Client: The site I want to bind, on a CRM domain-containing protein from an Opitutae bacterium, mixes oily patches with charges of both signs. How does a nanobody cover the first while satisfying the second?

The target is: MSYTLTGKDRGRLKSLAKTRPVDLKVGKKGITDNLLSEIRRLIENEPLLKLRLSPDKSLRLEQISELEGKLPVSLIAMVGKTASFLKLDP

The starting nanobody is: QVQLVQSGGGLVQAGGSLRLSCAASVRISDDIYIGWYRQAPGKQRELVADIWGESLINYADSGKGRFTISRDNAKNTVYLQMNRLKPEDTAVYYCHAQDLSTTRERAWGQGTQVTVSS

The two are predicted to dock like this:
């Protein structure tokens, strides 16, 4: 089940997206099965995921779309080369 | 470092209720995530409910409508009220905390057994 976000909580999520350490970096091989497995393990017990993605904006947007298609997550913010996701109810 | 102390488990008949408590050694703020997880023998640990932010609460489908998560910031404690318990709810229940901000500190409670007899 998705969270019901208030305006205050949306602001908090954007602030966290700027300040939280990156959890994982997507390397030059892109979104591999090993990376997806590592992400699934990480988000088992956590509501937020922050990834450093490609420096190329076009590829970064494709990576975001692929992540949302393969994982139970939804994009909440982009900050520079990073994207932050909220875990969806599986 | 964060320490979590759990209480409130035990044996109960189907249809009964239990309240689990998770007391934290640090101040519970909007940046502190608290989740209740459970693990039955031979199964993976699964989320039951979590609470963080101003009013961000989520329930897994397995307990939705029967379980209520709440927090009492004055006591640094999070509760899981479990009503209409079923044998399928039998598991070890764990509370989990994470500082979502800069420290990223994480902790697990010691676990408490919940056993629901038919």

Consultant: We can compare each design with the reference, the best so far. Every structure and verdict here comes from computation, not measurement. Numbering is sequential along each chain, not by an antibody scheme. Mutations are always in the binder, and the residues they contact are the target's.

Client: Leu56 in CDR2 rests against Tyr3, Leu5 and Asp9; Ser101 in CDR3 grazes Leu16, Arg20 and Pro21. Would Leu56Tyr with Ser101Asp compromise the hold?

Consultant: Yes, severely, by prediction. No reliable pose emerges, so neither mutation can be singled out.

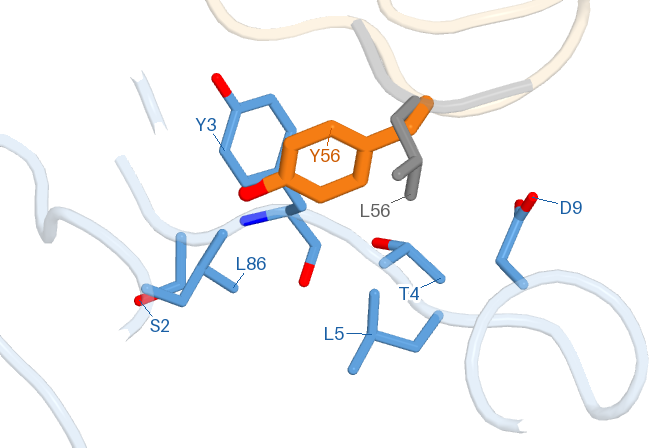
Leu56Tyr overlaid on the earlier pose near Tyr3, Leu5 and Asp9, with the old side chain gray, the new orange and the target blue. The close-ups each come from a single predicted structure, whose polar contacts are dashed; only those that persist from model to model count as bonds in the text.

Client: In CDR3, Gln98 hydrogen-bonds to Glu46, while Thr103 has no lasting contact. Does Gln98Ala with Thr103Gly impair binding?

Consultant: No, predicted binding improves, making this the reference. Ala98 lies against Glu46, which binder Tyr33 now also touches, and Gly103 brushes Arg20. Smaller side chains may let the loop settle, though either could be responsible.

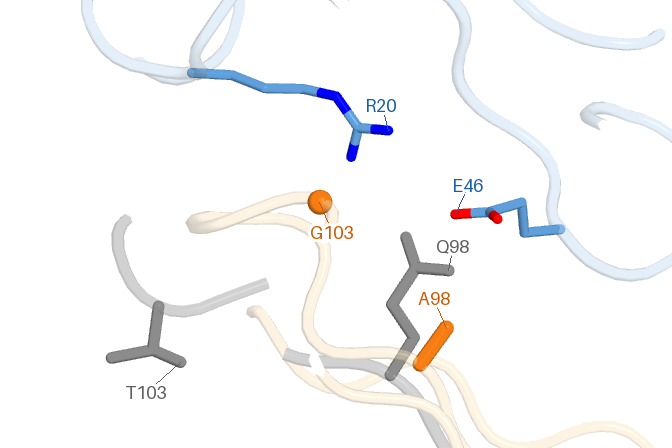
Gln98Ala and Thr103Gly with Arg20 and Glu46.

Client: In CDR1, Asp31 forms a salt bridge with Arg12, and Tyr33 covers Glu46 and Pro47. Keep or cut Asp31Asn, Tyr33Trp and Gly103Thr?

Consultant: Cut; modelled binding is far worse. Asn31 meets Leu16 instead of Arg12, Trp33 adds Asn45, and Thr103 touches Pro21. Binder Trp52 loses Tyr3 and Pro47, suggesting a disturbed aromatic core.

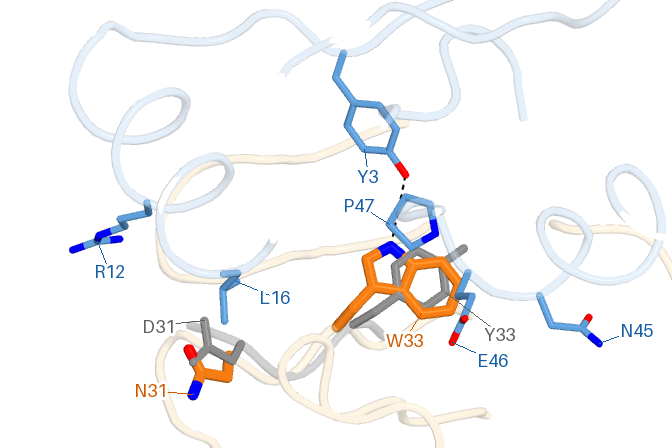
Tyr33Trp and Asp31Asn with Arg12, Leu16, Glu46 and Pro47.

Client: What should Tyr33Arg with Ser101Val do, replacing the ring over Pro47 and the serine near Leu16?

Consultant: Expect much weaker binding. The complex has no dependable pose. Arginine might suit the target's Glu46 but may poorly replace a ring against proline; valine could also contribute.

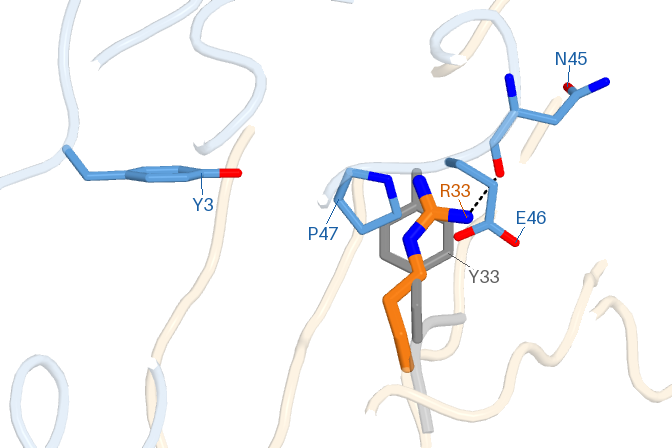
Tyr33Arg with Asn45, Glu46 and Pro47.

Client: Ile57 skims Ser2 and Tyr3, Asn58 leans on both, and Gly103 brushes Arg20. Would Ile57Leu, Asn58Tyr and Gly103Tyr loosen the grip?

Consultant: Yes, greatly, in the model. Tyr58 reaches Tyr3 and Pro90, and Tyr103 meets Asp23, but binder Trp52 loses its hydrogen bond to Tyr3 and binder Glu54 leaves Lys8. Those losses may outweigh the added contacts.

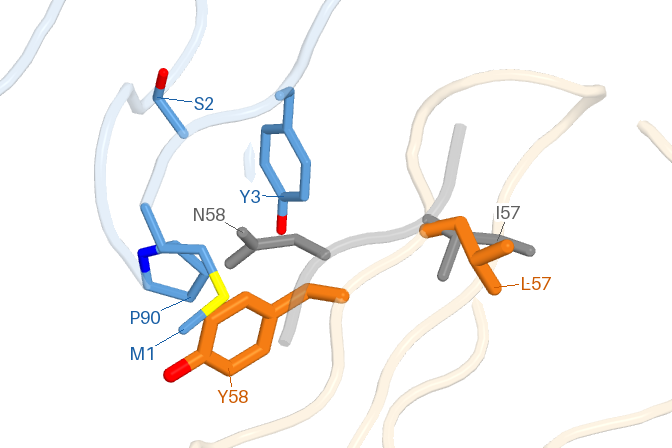
Asn58Tyr and Ile57Leu with Ser2, Tyr3 and Pro90.

Client: Leu100 nestles against Pro47 and Leu48, its backbone bonded to Arg20. Does Leu100Tyr, plus Ile57Met at the fringe by Tyr3, impair binding?

Consultant: Yes, predicted binding falls sharply, with no credible pose. Tyrosine may be too large for the leucine's niche, although methionine isn't cleared.

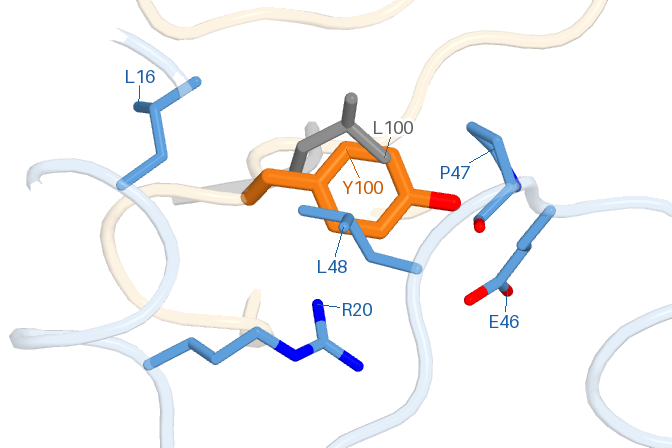
Leu100Tyr with Arg20, Pro47 and Leu48.

Client: Glu54 pairs with Lys8 and makes a backbone hydrogen bond with Asp9; Asn58 sits on Ser2 and Tyr3. Your call on Glu54Lys with Asn58Met?

Consultant: Cut; computed binding is much poorer. Lys54 finds no stable partner, plausibly repelled by the target's Lys8. Met58 touches Tyr3 and Asp89, while binder Asp30 loses its salt bridge to Arg12.

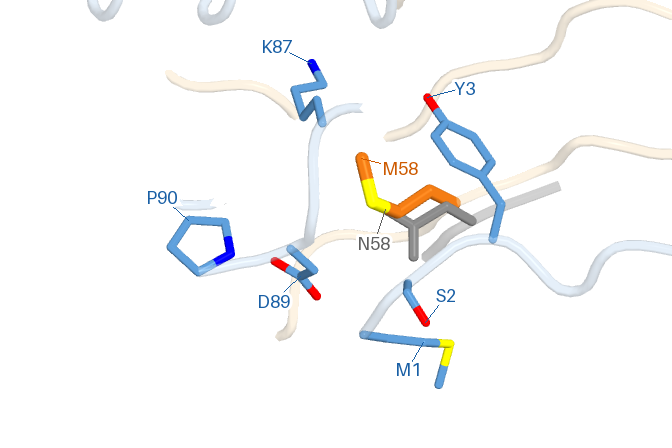
Asn58Met with Tyr3, Asp89 and Pro90.

Client: Ser55 hydrogen-bonds to Asp9, Thr102 grazes Pro21, and Tyr33 covers Glu46 and Pro47. What is expected of Tyr33Gly, Ser55Thr and Thr102Gln?

Consultant: A large predicted loss, leaving the pose unresolved. Removing the ring probably strips packing from the target's Pro47, but three mutations share the blame.

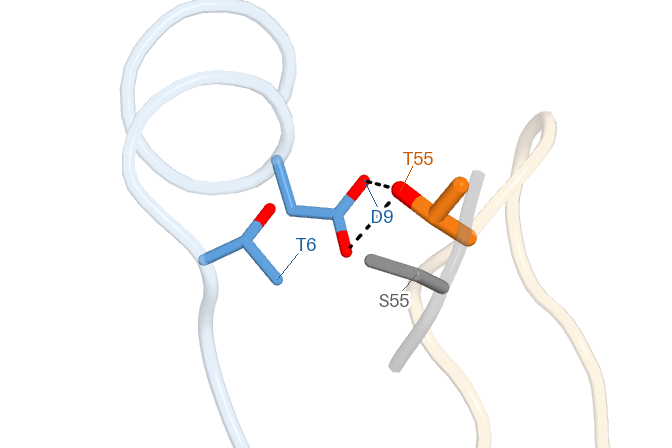
Ser55Thr with Thr6 and Asp9.

Client: Gly53 sits just by Asp9 and Arg12. Would Gly53Glu compromise the hold, together with Ser55His at the Asp9 bond and Ser101Asp near Arg20?

Consultant: Very likely, and badly. No convincing pose forms. Glutamate could crowd or repel the target's Asp9, though that is only inference.

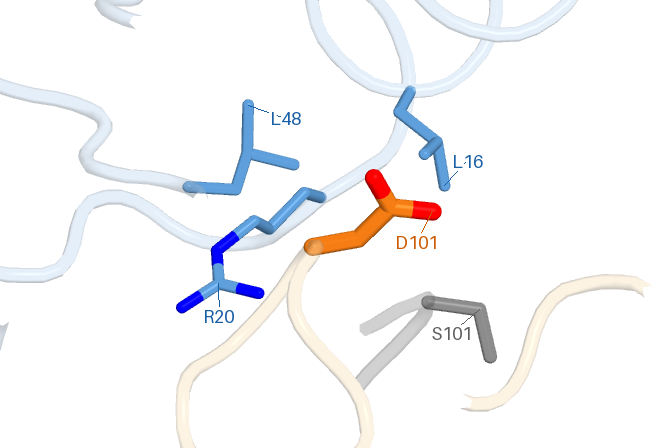
Ser101Asp overlaid on the earlier pose near Leu16, Arg20 and Leu48.

Client: Do Tyr33Trp, Asn58Asp and Ala98Leu impair binding? The old residues touch Pro47, Tyr3 and Glu46, respectively.

Consultant: Yes, heavily, according to the prediction, and the pose is uncertain. Two enlarged side chains might compete for room around the target's Glu46.

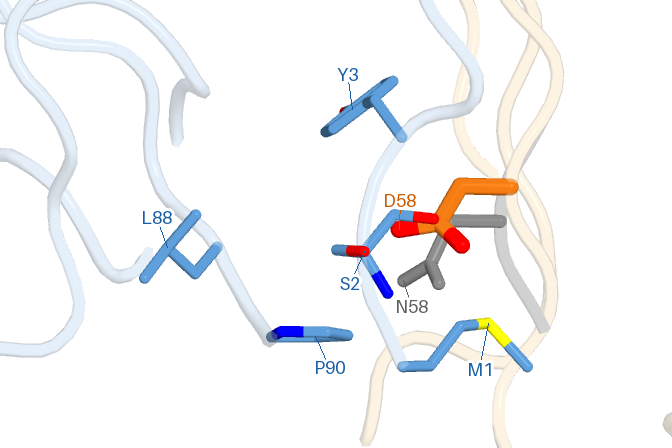
Asn58Asp with Ser2, Tyr3 and Pro90.

Client: Keep or cut Leu56Tyr alone, where leucine touches Tyr3, Leu5 and Asp9?

Consultant: Cut; predicted binding worsens. Tyr56 keeps Leu5 but trades Tyr3 and Asp9 for Pro47 and Leu86, and binder Asp30 loses Arg12. The larger ring seems to shift the binder. The drop is milder than with Ser101Asp included, hinting that the aspartate also hurt, although the reference has since changed.

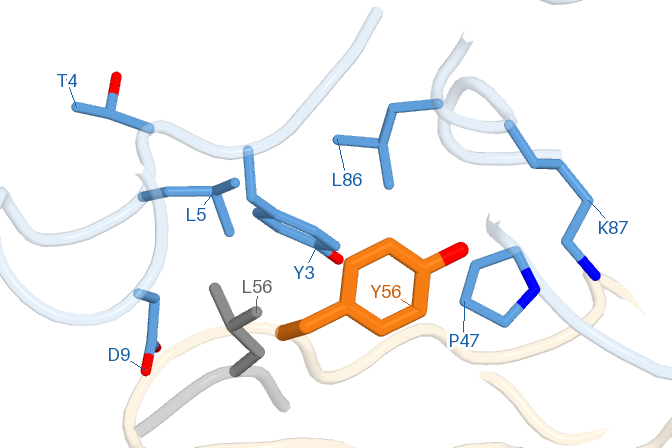
Leu56Tyr with Tyr3, Leu5, Pro47 and Leu86.

Client: Asp30 pairs with Arg12, Asp50 hydrogen-bonds to Tyr3, and Asn58 also touches Tyr3. What about Asp30Met, Asp50Phe and Asn58Tyr?

Consultant: Binding is expected to drop steeply, and no trustworthy pose appears. Phenylalanine cannot replace the hydrogen bond to the target's Tyr3, which is one plausible cause.

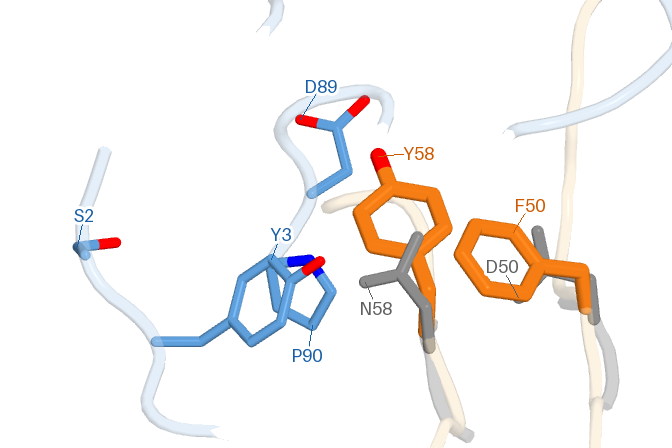
Asn58Tyr and Asp50Phe with Tyr3, Asp89 and Pro90.

Client: Ala98 touches Glu46; Arg106 pairs with it but lies near the like-charged Arg20. Would Ala98Ser and Arg106Lys, with Asn58Tyr beside Ser2 and Tyr3, compromise the hold?

Consultant: Unlikely; the modelled hold tightens, and this becomes the reference. Tyr58 spans Tyr3 and Pro90, Ser98 hydrogen-bonds to Glu46, and Lys106 keeps the salt bridge without the close approach to Arg20. Any could help. Tyr58's earlier setbacks may therefore reflect its companion mutations.

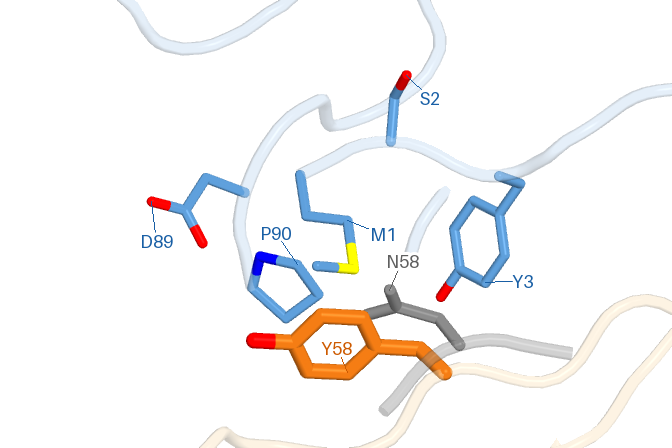
Asn58Tyr with Met1, Tyr3 and Pro90.

Client: Asp30 lies against Arg12 and forms a salt bridge with it. Does Asp30Ser impair binding?

Consultant: No, it improves predicted binding and joins the reference. Ser30 makes no persistent contact, while binder Glu54 gains packing against Asp9. The contacts don't really explain the gain; perhaps binder Asp31 is partner enough for Arg12.

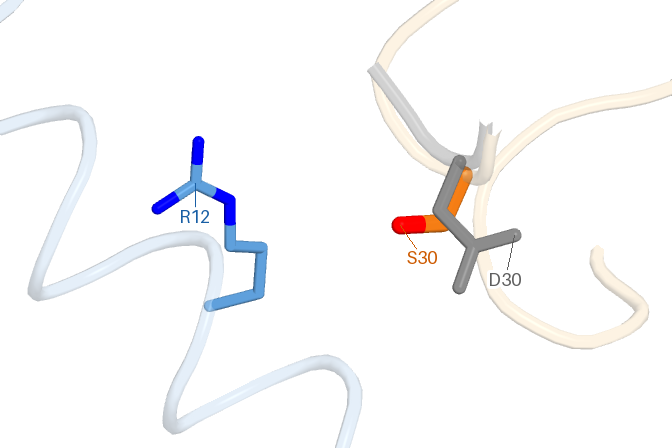
Asp30Ser with Arg12.

Client: Gly53 grazes Asp9, Leu56 covers Tyr3, Leu5 and Asp9, and Tyr58 touches Met1, Tyr3 and Pro90. Keep or cut Gly53Tyr, Leu56Ser and Tyr58Arg?

Consultant: Cut; computed binding is far weaker. Tyr53 meets Asp9 and Arg12, Ser56 hydrogen-bonds to Asp9, and Arg58 pairs with Asp89 but approaches the positive Lys87. Binder Glu54 slips off Lys8 and Asp9. The new polar bonds apparently cannot repay the lost packing.

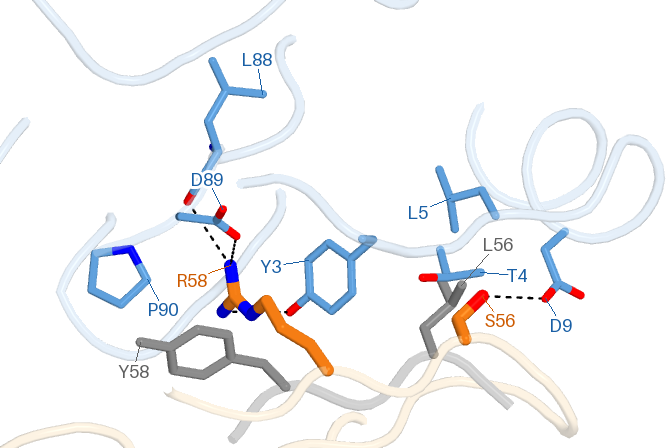
Tyr58Arg and Leu56Ser with Tyr3, Leu5, Asp9 and Asp89.

Client: Tyr33 now rests on Asn45 and Pro47, and Ser55 has no regular partner. What is the expected effect of Tyr33Trp with Ser55Thr?

Consultant: Greatly diminished binding is predicted. Thr55 bonds to Asp9 and Trp33 touches Tyr3 and Pro47, while binder Trp52 loses both, moving toward Arg12 and Leu16. Trp52 lost the same partners in the first Tyr33Trp design, so the bulkier ring probably displaces it.

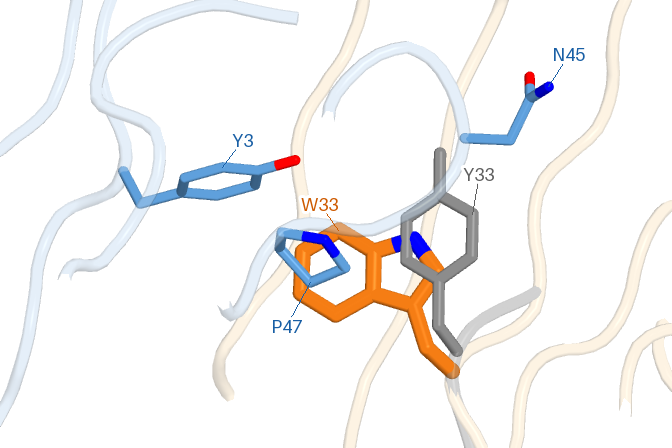
Tyr33Trp with Tyr3, Asn45 and Pro47.

Client: Which design is best overall?

Consultant: The one carrying Asp30Ser, Asn58Tyr, Gln98Ser, Thr103Gly and Arg106Lys. Its interface is confidently modelled, and its predicted binding far exceeds the start's.

Its sequence is: QVQLVQSGGGLVQAGGSLRLSCAASVRISSDIYIGWYRQAPGKQRELVADIWGESLIYYADSGKGRFTISRDNAKNTVYLQMNRLKPEDTAVYYCHASDLSTGREKAWGQGTQVTVSS

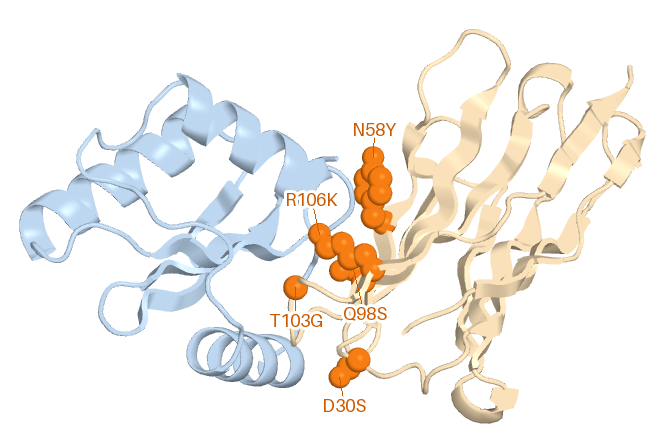
The final complex, target pale blue and binder pale orange, with side chains that differ from the start as orange spheres.

Client: So what does this target want?

Consultant: The predictions favor snug hydrophobic packing edged with polar partners. The target's Tyr3 is surrounded by binder Asp50 and Trp52, which hydrogen-bond to it, and by Leu56 and Tyr58. Its Pro47 takes binder Tyr33, Trp52 and Leu100, and its Asn45 takes binder Tyr37, His96 and Trp108.

On the binder, they favor acids at 31 and 54, facing the target's Arg12 and Lys8, a small residue at 98 beside its Glu46, and serine over aspartate at 30. They disfavor tyrosine at 56 and, less certainly because those mutations came in groups, replacing Tyr33, enlarging Gly53 or Leu100, or making position 54 positive. Above all, avoid extra contacts that pull binder Trp52 off the target's Tyr3.